# Nanobody variants against a Hephaestia hemagglutinin

The surface covered by the binder consisted of several helices and a loop near the end of the target chain. The target was a hemagglutinin from Hephaestia, possibly a single domain of it, and the binder was a nanobody (VHH). Nothing was assayed: all structures and effects on binding were computed predictions.

Target sequence: MADPRWVPARIAYEQDVRALAGEARRREAEGESPEAIARDLVRRRNALKQRFRADDDPGVVALMEQRNRLKYGDPIGPDADWLFRKYRSWEAVIAAACRPARIAPS

Starting nanobody: EVQLVESGGGLVQAGGSLRLSCAASGSTVSINETGWYRQAPGKQRVVVASIDSGGKTIYSNSVKGRFTISRDNAKNTVYLQMNSLKPEDTAVYYCWLLDPGDNLYWGQGTQVTVSS

Predicted structure:
Amino acid sequence: MADPRWVPARIAYEQDVRALAGEARRREAEGESPEAIARDLVRRRNALKQRFRADDDPGVVALMEQRNRLKYGDPIGPDADWLFRKYRSWEAVIAAACRPARIAPS
Amino acid sequence: EVQLVESGGGLVQAGGSLRLSCAASGSTVSINETGWYRQAPGKQRVVVASIDSGGKTIYSNSVKGRFTISRDNAKNTVYLQMNSLKPEDTAVYYCWLLDPGDNLYWGQGTQVTVSS
């Protein structure tokens, strides 16, 4: 499962998702509404997930897509409306979009 | 490395019940989400159920109302109570775990056979 040949795709995805945080700060400073930023960044994060899945472990991808369909109704991930219902704040949705898909309860 | 050990499989008559257990151990025992997949001979692996760190559960439509997933955080163990078993539930059942790094692990599986 943790085959090292799939690690570079996960690292690249994580780096690209973190770059969205800098873009979010810039757009907020330019006066763009948090809702507009959130919707765009969530869409772009899901596009990044889809792009890097072609280079990830296909067995892991398949199981995660089944789980995502059950959880979100979508194989890739939640949309902005799903995240807003959970967090009740567009700023919180932006923060979620800038975190990689890793969930880290400690 | 996380190690997963399934138990509780076996042969049961249709309409019967089984309870599967999965104990997680190893150098890291922090669990983000855990659950069960099954695979029948010649078929794809399919999600059965999961439970996240907040206790929210998800079931596939084929098992909803018949199966119940639960977890014991003190023992790092997840359970699958399987009631009203049908021959189409026959499969190898694998528990799985997502760690904080979102890495997916699963064990060697436990065979469940439901005879008519």
């Amino acid at each position: 499962m943790a085959d090292p040949r799939w690690v570079p795709a996960r690292i690249a995805y994580e780096q690209d998702v973190r770059a969205l945080a800098g873009e979010a700060r810039r757009r907020e400073a330019e006066g763009e509404s948090p809702e507009a930023i959130a919707r765009d960044l969530v869409r772009r994060r899901n596009a990044l997930k889809q792009r890097f899945r072609a280079d990830d472990d296909p067995g892991v991808v398949a199981l995660m897509e089944q789980r995502n369909r059950l959880k979100y109704g979508d194989p890739i991930g939640p949309d902005a409306d799903w995240l807003f219902r959970k967090y009740r704040s567009w700023e919180a949705v932006i923060a979620a979009a800038c975190r990689p898909a890793r969930i880290a309860p400690s | 490395e996380v190690q997963l050990v399934e138990s509780g499989g076996g042969l049961v008559q249709a309409g019967g019940s089984l309870r599967l257990s999965c104990a997680a151990s190893g150098s890291t025992v922090s669990i983000n989400e855990t659950g069960w997949y099954r695979q029948a001979p010649g078929k794809q692996r399919v999600v059965v159920a999961s439970i996240d760190s907040g206790g929210k559960t998800i079931y596939s439509n084929s098992v909803k109302g018949r199966f119940t997933i639960s977890r014991d955080n003190a023992k790092n163990t997840v359970y699958l109570q399987m009631n009203s078993l049908k021959p189409e539930d026959t499969a190898v059942y694998y528990c799985w775990l997502l760690d904080p790094g979102d890495n997916l692990y699963w064990g060697q599986g436990t065979q469940v056979t439901v005879s008519s």

Numbering runs sequentially along each chain and follows no antibody scheme. Residues belong to the binder unless marked as the target's. Each variant was built on and compared with the reference, the best design up to that point. The first reference was the starting nanobody, which could not be placed reliably on the target.

(1) Leu98Pro, in CDR3, came out behind in the prediction. Neither this variant nor the starting design had a dependable binding mode, so contacts could not explain the difference.

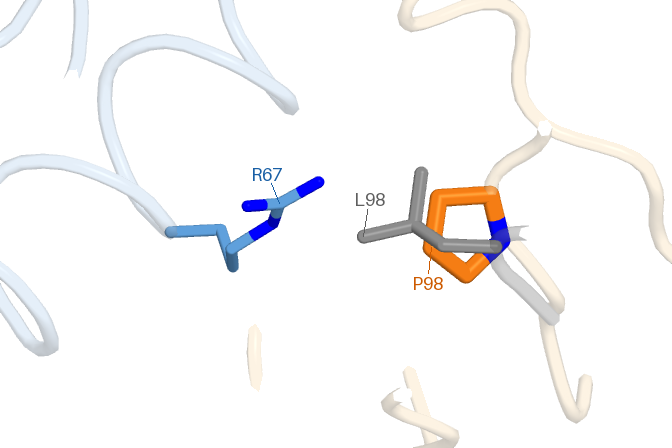
Leu98Pro near target Arg67, with the old binder laid onto the new pose (old side chain gray, new one orange, target residues blue). Only one of the repeated predictions is pictured each time, with dashes for its possible hydrogen bonds; the text counts only contacts that most of the models share.

(2) Gly54Asp/Ile58Leu/Pro100Glu/Gly101Asn was predicted to bind better and became the reference. The nanobody now took up a defined position. In CDR2, Leu58 rested against target Leu70 and Lys71, and Asp54 grazed target Lys86. In CDR3, Asn101 lay against target Ala101 and Arg102 and hydrogen-bonded to the latter's backbone, while Glu100 had no lasting partner. No single replacement could be credited.

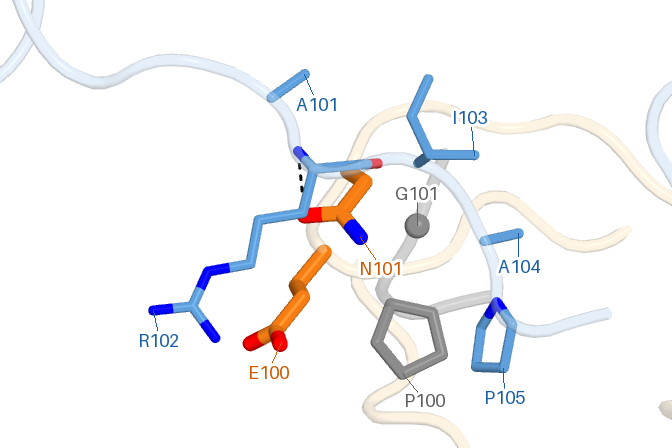
Gly101Asn and Pro100Glu beside target residues Ala101 to Pro105.

(3) Glu33Asp/Asn101Tyr/Asp102Trp/Leu104Ile was expected to reduce affinity, and its placement was uncertain. In the reference, Glu33 of CDR1 formed salt bridges with target Arg67 and Lys71, and Leu104 touched target Val60. A shorter acid may have reached those charges poorly, or the two aromatic rings may have crowded CDR3.

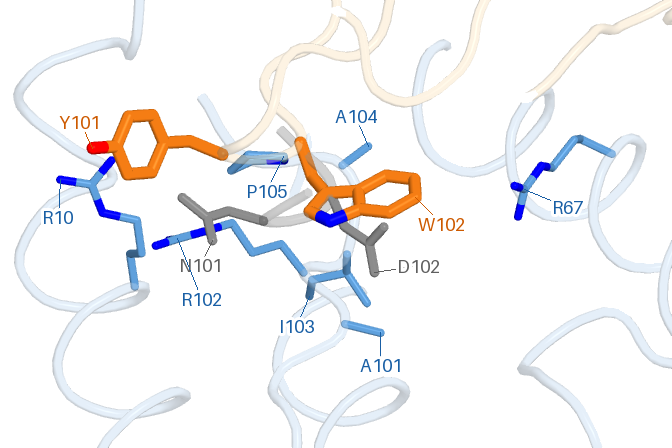
Asn101Tyr and Asp102Trp with target Arg10, Arg67 and Ala101 to Pro105.

(4) For Glu33Asp/Glu100Ser/Asn101Asp/Asn103Gly, the predicted effect was negative. No reliable complex emerged. Glu33 was again shortened, and glycine removed the Asn103 side chain, which had been in contact with target Arg10. Glycine may also have made the loop more flexible.

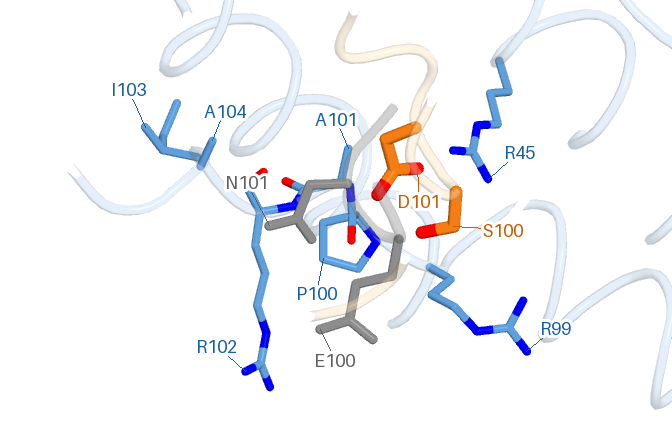
Asn101Asp and Glu100Ser laid onto the reference pose, near target Arg45 and Arg99 to Ala104.

(5) Thr28Ser/Lys56Leu/Leu98Pro/Asn103Ile was predicted to strengthen binding greatly and was carried forward. The binder shifted: Pro98 met target Arg67, and Ile103 took over from Leu98 against target Met64. Asp52 gained a salt bridge to target Lys86 and Trp96 reached target Leu63, while contacts with target Met1 disappeared. Leu56 only brushed the surface, and position 28 stayed free. Proline alone had fallen behind in variant 1, so its effect may have depended on the surrounding replacements.

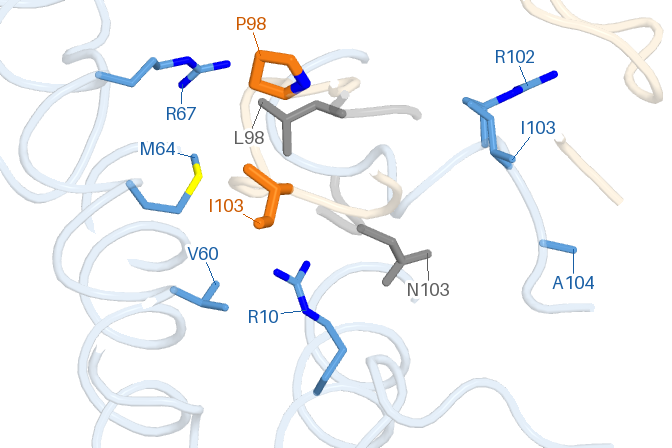
Asn103Ile and Leu98Pro among target residues including Arg10, Val60, Met64 and Arg67.

(6) Ser53Pro/Leu58Ile/Pro98Ile/Ile103Val was predicted to bind worse. Ile58 added a contact with target Arg67, but the binder moved, bringing Ile98 to target Met64 and Val103 to target Arg102. The backbone hydrogen bonds from Asp99 to target Arg67 and from Glu100 to target Lys49 were lost, perhaps outweighing the new packing.

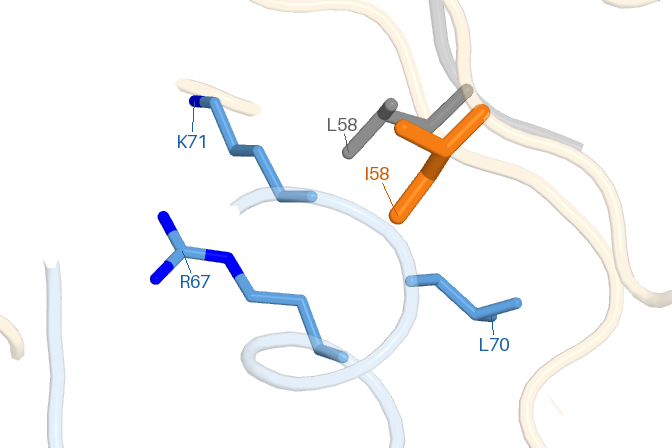
Leu58Ile beside target Arg67, Leu70 and Lys71.

(7) Asp52Thr, in CDR2, was expected to reduce affinity sharply. Aspartate had formed salt bridges with target Lys71 and Lys86, and with neutral threonine the nanobody could no longer be placed with confidence. This single replacement suggested that a carboxylate between the lysines anchored CDR2.

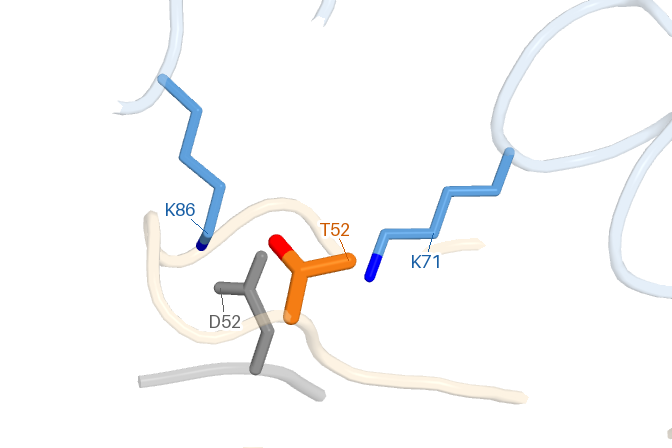
Asp52Thr laid onto the reference pose, with target Lys71 and Lys86.

(8) Asp54Gly/Pro98Ile/Asn101Asp/Ile103Asn came out far behind in the prediction, with no settled binding mode. Glycine removed the acid that had paired with target Lys86, and polar asparagine replaced the hydrophobic side chain against target Met64. Either could have contributed, as could replacing Pro98 beside target Arg67.

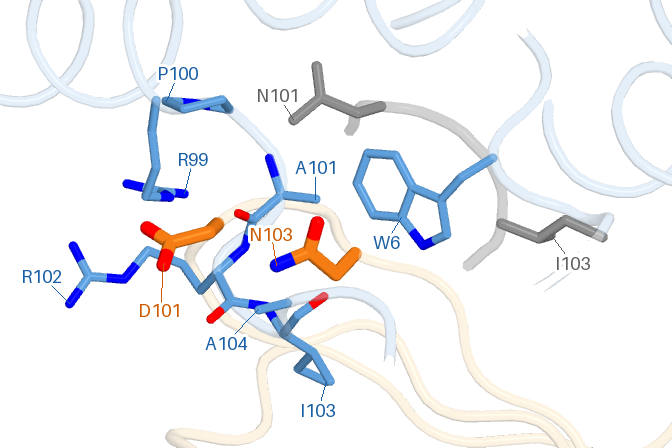
Asn101Asp and Ile103Asn laid onto the reference pose, with target Trp6 and Arg99 to Ala104.

(9) Ile103Val, in CDR3, was expected to enhance affinity and gave the new reference. Valine kept the contact with target Met64 and added a backbone-to-backbone hydrogen bond with target Ala104. Asp102 gained packing against target Tyr13, and framework Trp106 engaged target Leu63 and the backbone of target Pro105, although Glu33 lost its packing against target Lys71. The smaller side chain probably let the two backbones approach more closely.

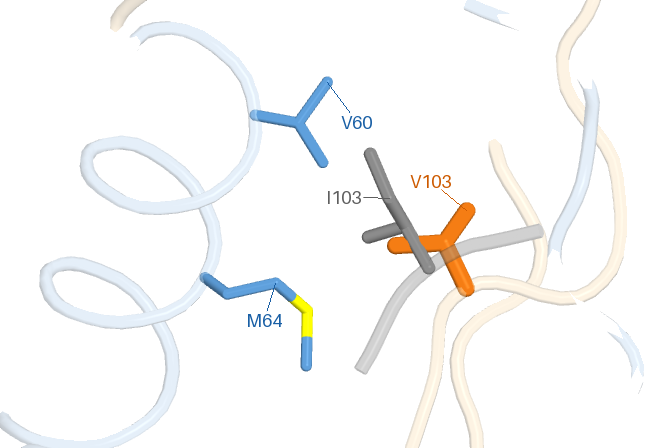
Ile103Val next to target Val60 and Met64.

(10) The predicted effect of Asp99Gln/Asn101Asp/Asp102Val/Leu104Asp was strongly negative. In a shifted complex, Asp101 formed salt bridges with target Arg45, Lys49 and Arg53, and Asp104 paired with target Arg10. However, Gln99 lacked the earlier bridge to target Arg99, and Val102 lacked the polar bonds to target Tyr13 and Arg45. The new charge pairs apparently could not make up for the network they displaced.

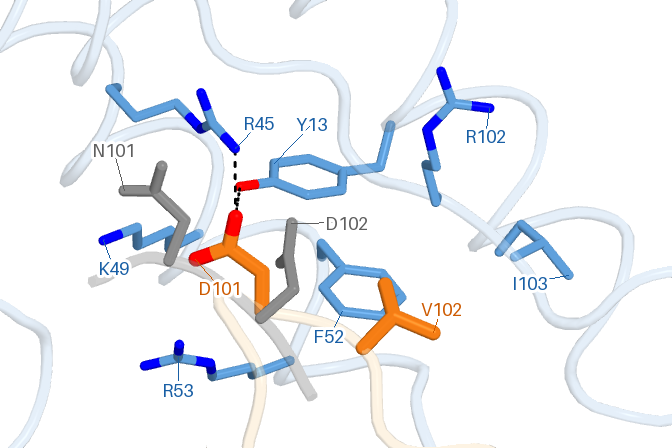
Asn101Asp and Asp102Val among target residues including Tyr13, Arg45, Lys49, Phe52 and Arg53.

(11) Leu58Ile/Pro98Val/Asn101Asp/Val103Asn was predicted to weaken binding substantially. The binder moved, and positions 98 and 103 lost their hold on target Arg67 and Met64. Asn101 had hydrogen-bonded with target Lys49, Arg53 and Ala96, whereas Asp101 merely skimmed target Pro100. Ile58 stayed in contact, which pointed to CDR3 as the likelier cause.

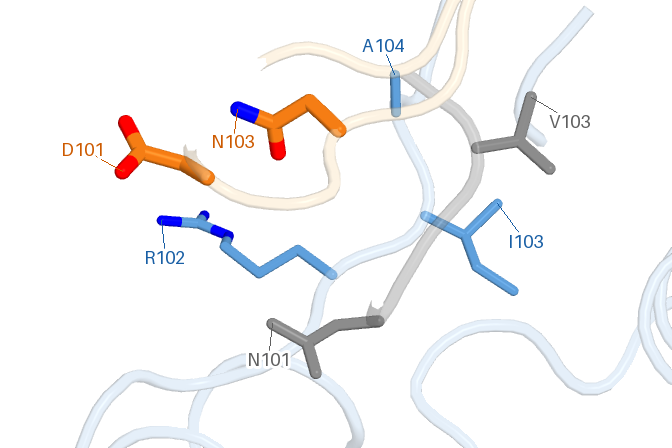
Asn101Asp and Val103Asn near target Arg102, Ile103 and Ala104, with the old binder laid onto the new pose.

(12) Asp52Asn/Glu100Thr/Asn101Leu/Tyr105Leu was predicted to bind much worse and lacked a reliable placement. As in variant 7, position 52 lost its charge. Glu100 had rested against target Pro78, Leu83 and Tyr87 while pairing with target Arg99, a role threonine was unlikely to fill. Leucine at 101 could offer no side-chain hydrogen bonds.

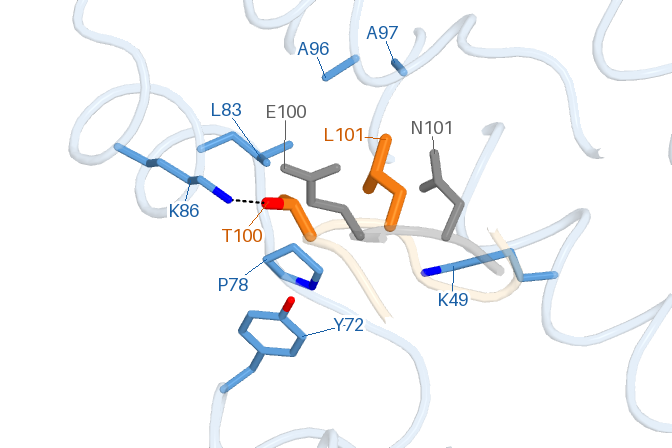
Asn101Leu and Glu100Thr among target residues including Lys49, Pro78, Leu83 and Ala96.

(13) Ile31Asp, in CDR1, fell far behind in the prediction. Neither side chain made a lasting contact with the target, so local contacts did not explain the result. Elsewhere, Ser53, Trp96 and Trp106 lost contacts with target Lys86, Met64 and Leu63, respectively, suggesting an indirect effect.

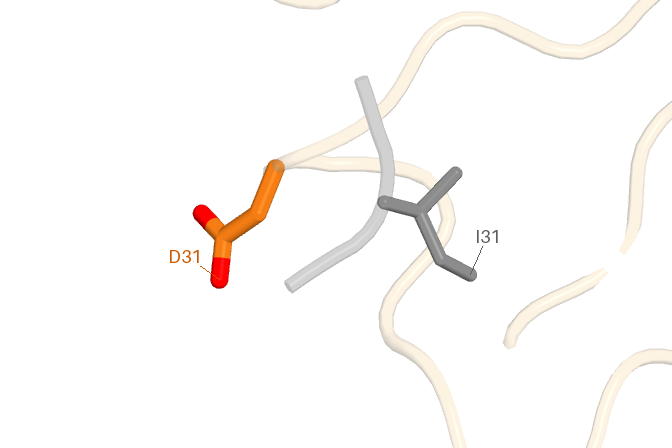
Ile31Asp, with the old binder laid onto the new pose and no target residue near enough to draw.

(14) Ser53Glu/Asp54Trp/Glu100Gln/Asp102Ile was expected to reduce affinity greatly. Trp54 lay against target Lys86 and Tyr87, but the repositioned binder lost the polar bonds from positions 52, 53 and 54 to that lysine. Gln100 and Ile102 also gave up salt bridges to target Arg99 and Arg45. Bulk seemed a poor substitute for well-placed charge.

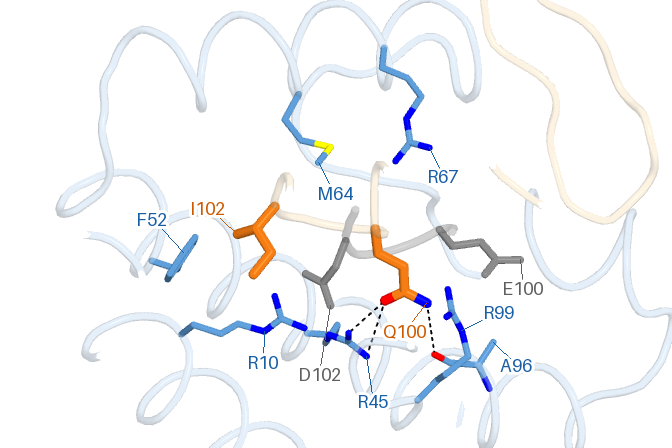
Glu100Gln and Asp102Ile among target residues including Arg10, Arg45 and Arg99.

(15) For Asn32Tyr/Asp54Glu/Val103Ile/Leu104Arg, binding was predicted to weaken markedly, and the geometry was unresolved. The variant reversed the favorable replacement at 103 and replaced Asn32, a hydrogen-bond partner of target Tyr87. It also put a positive charge where Leu104 had lain against target Arg102, possibly causing repulsion.

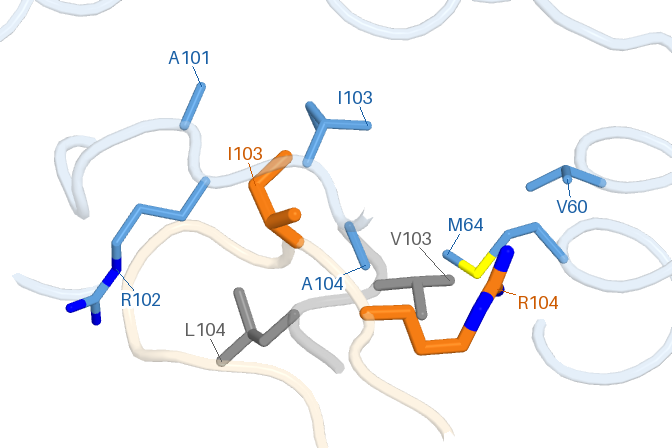
Val103Ile and Leu104Arg laid onto the reference pose, with target Val60, Met64 and Ala101 to Ala104.

(16) Glu33Pro/Asp52Trp/Leu56Lys/Asn101Arg had a strongly negative predicted effect and yielded no dependable complex. It removed acids that had paired with target Arg67, Lys71 and Lys86 and added two basic side chains, probably a poor match for this positively charged surface.

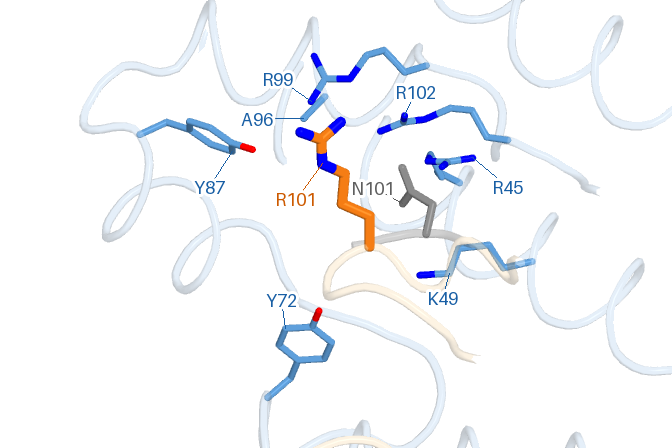
Asn101Arg among target residues including Arg45, Lys49, Arg99 and Arg102.

(17) Ser53Pro/Asp99Glu/Asp102Gln/Tyr105Leu was predicted to bind far worse. Glu99 kept the salt bridge to target Arg99, but Pro53 lost the hydrogen bond to target Lys86, and Gln102 left target Tyr13 and Arg45 for target Arg102. As the binder shifted, Trp96 and Pro98 came away from target Arg67, which may have loosened the center of the interface.

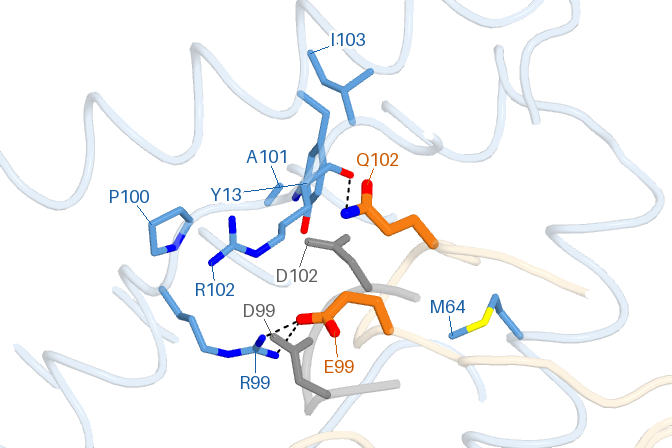
Asp102Gln and Asp99Glu with target Tyr13, Met64 and Arg99 to Ile103.

(18) Asp54Gly/Leu56Ser/Pro98Ile/Asn101Asp came out far behind in the prediction and could not be positioned reliably. Leu56 had made only a glancing contact. The likelier causes were the replacements shared with variant 8, which removed an acid beside target Lys86 and altered two CDR3 contact residues.

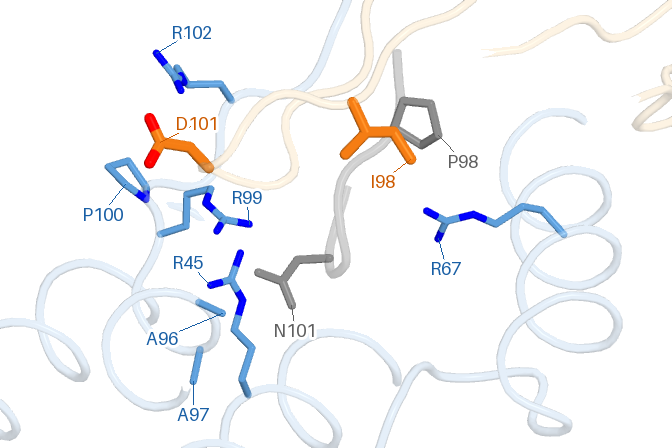
Asn101Asp and Pro98Ile laid onto the reference pose, near target residues including Arg45, Arg67, Ala96 and Arg99.

The best design overall was variant 9, which had a confidently modelled interface and was predicted to bind far better than the start. It combined the replacements retained from variants 2, 5 and 9: Thr28Ser/Gly54Asp/Lys56Leu/Ile58Leu/Leu98Pro/Pro100Glu/Gly101Asn/Asn103Val.

Final nanobody: EVQLVESGGGLVQAGGSLRLSCAASGSSVSINETGWYRQAPGKQRVVVASIDSDGLTLYSNSVKGRFTISRDNAKNTVYLQMNSLKPEDTAVYYCWLPDENDVLYWGQGTQVTVSS

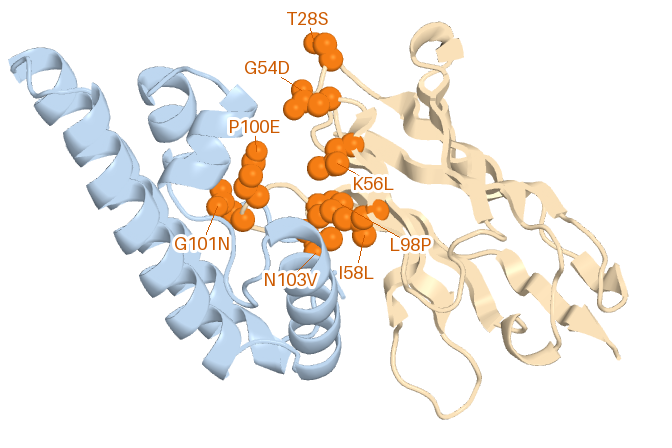
The final complex, with the target pale blue, the binder pale orange and side chains that differ from the start as orange spheres.

Overall, the predictions favored acids placed against the target's basic residues: Glu33 at target Arg67 and Lys71, Asp52 between target Lys71 and Lys86, Asp54 at target Lys86, Asp99 and Glu100 at target Arg99, and Asp102 at target Arg45. Small neutral polar residues, Asn32, Ser53 and Asn101, supplied hydrogen bonds around them. The target helix from Val60 to Lys71 was covered mainly by hydrophobic side chains: framework Tyr37, Val47 and Trp106, together with Leu58, Trp96, Pro98 and a compact Val103. Single replacements supported Asp52, Val103 and the noncontacting Ile31; the other preferences were inferred from contacts and combined replacements.

The predictions argued against neutralizing the paired acids, placing bulky or basic residues at 101, or making 103 polar. Extra negative charge was no general remedy, since Asp31 and every variant carrying Asp101 fell behind. The favored binder matched specific target charges while keeping its helix packing and CDR3 backbone hydrogen bonds intact.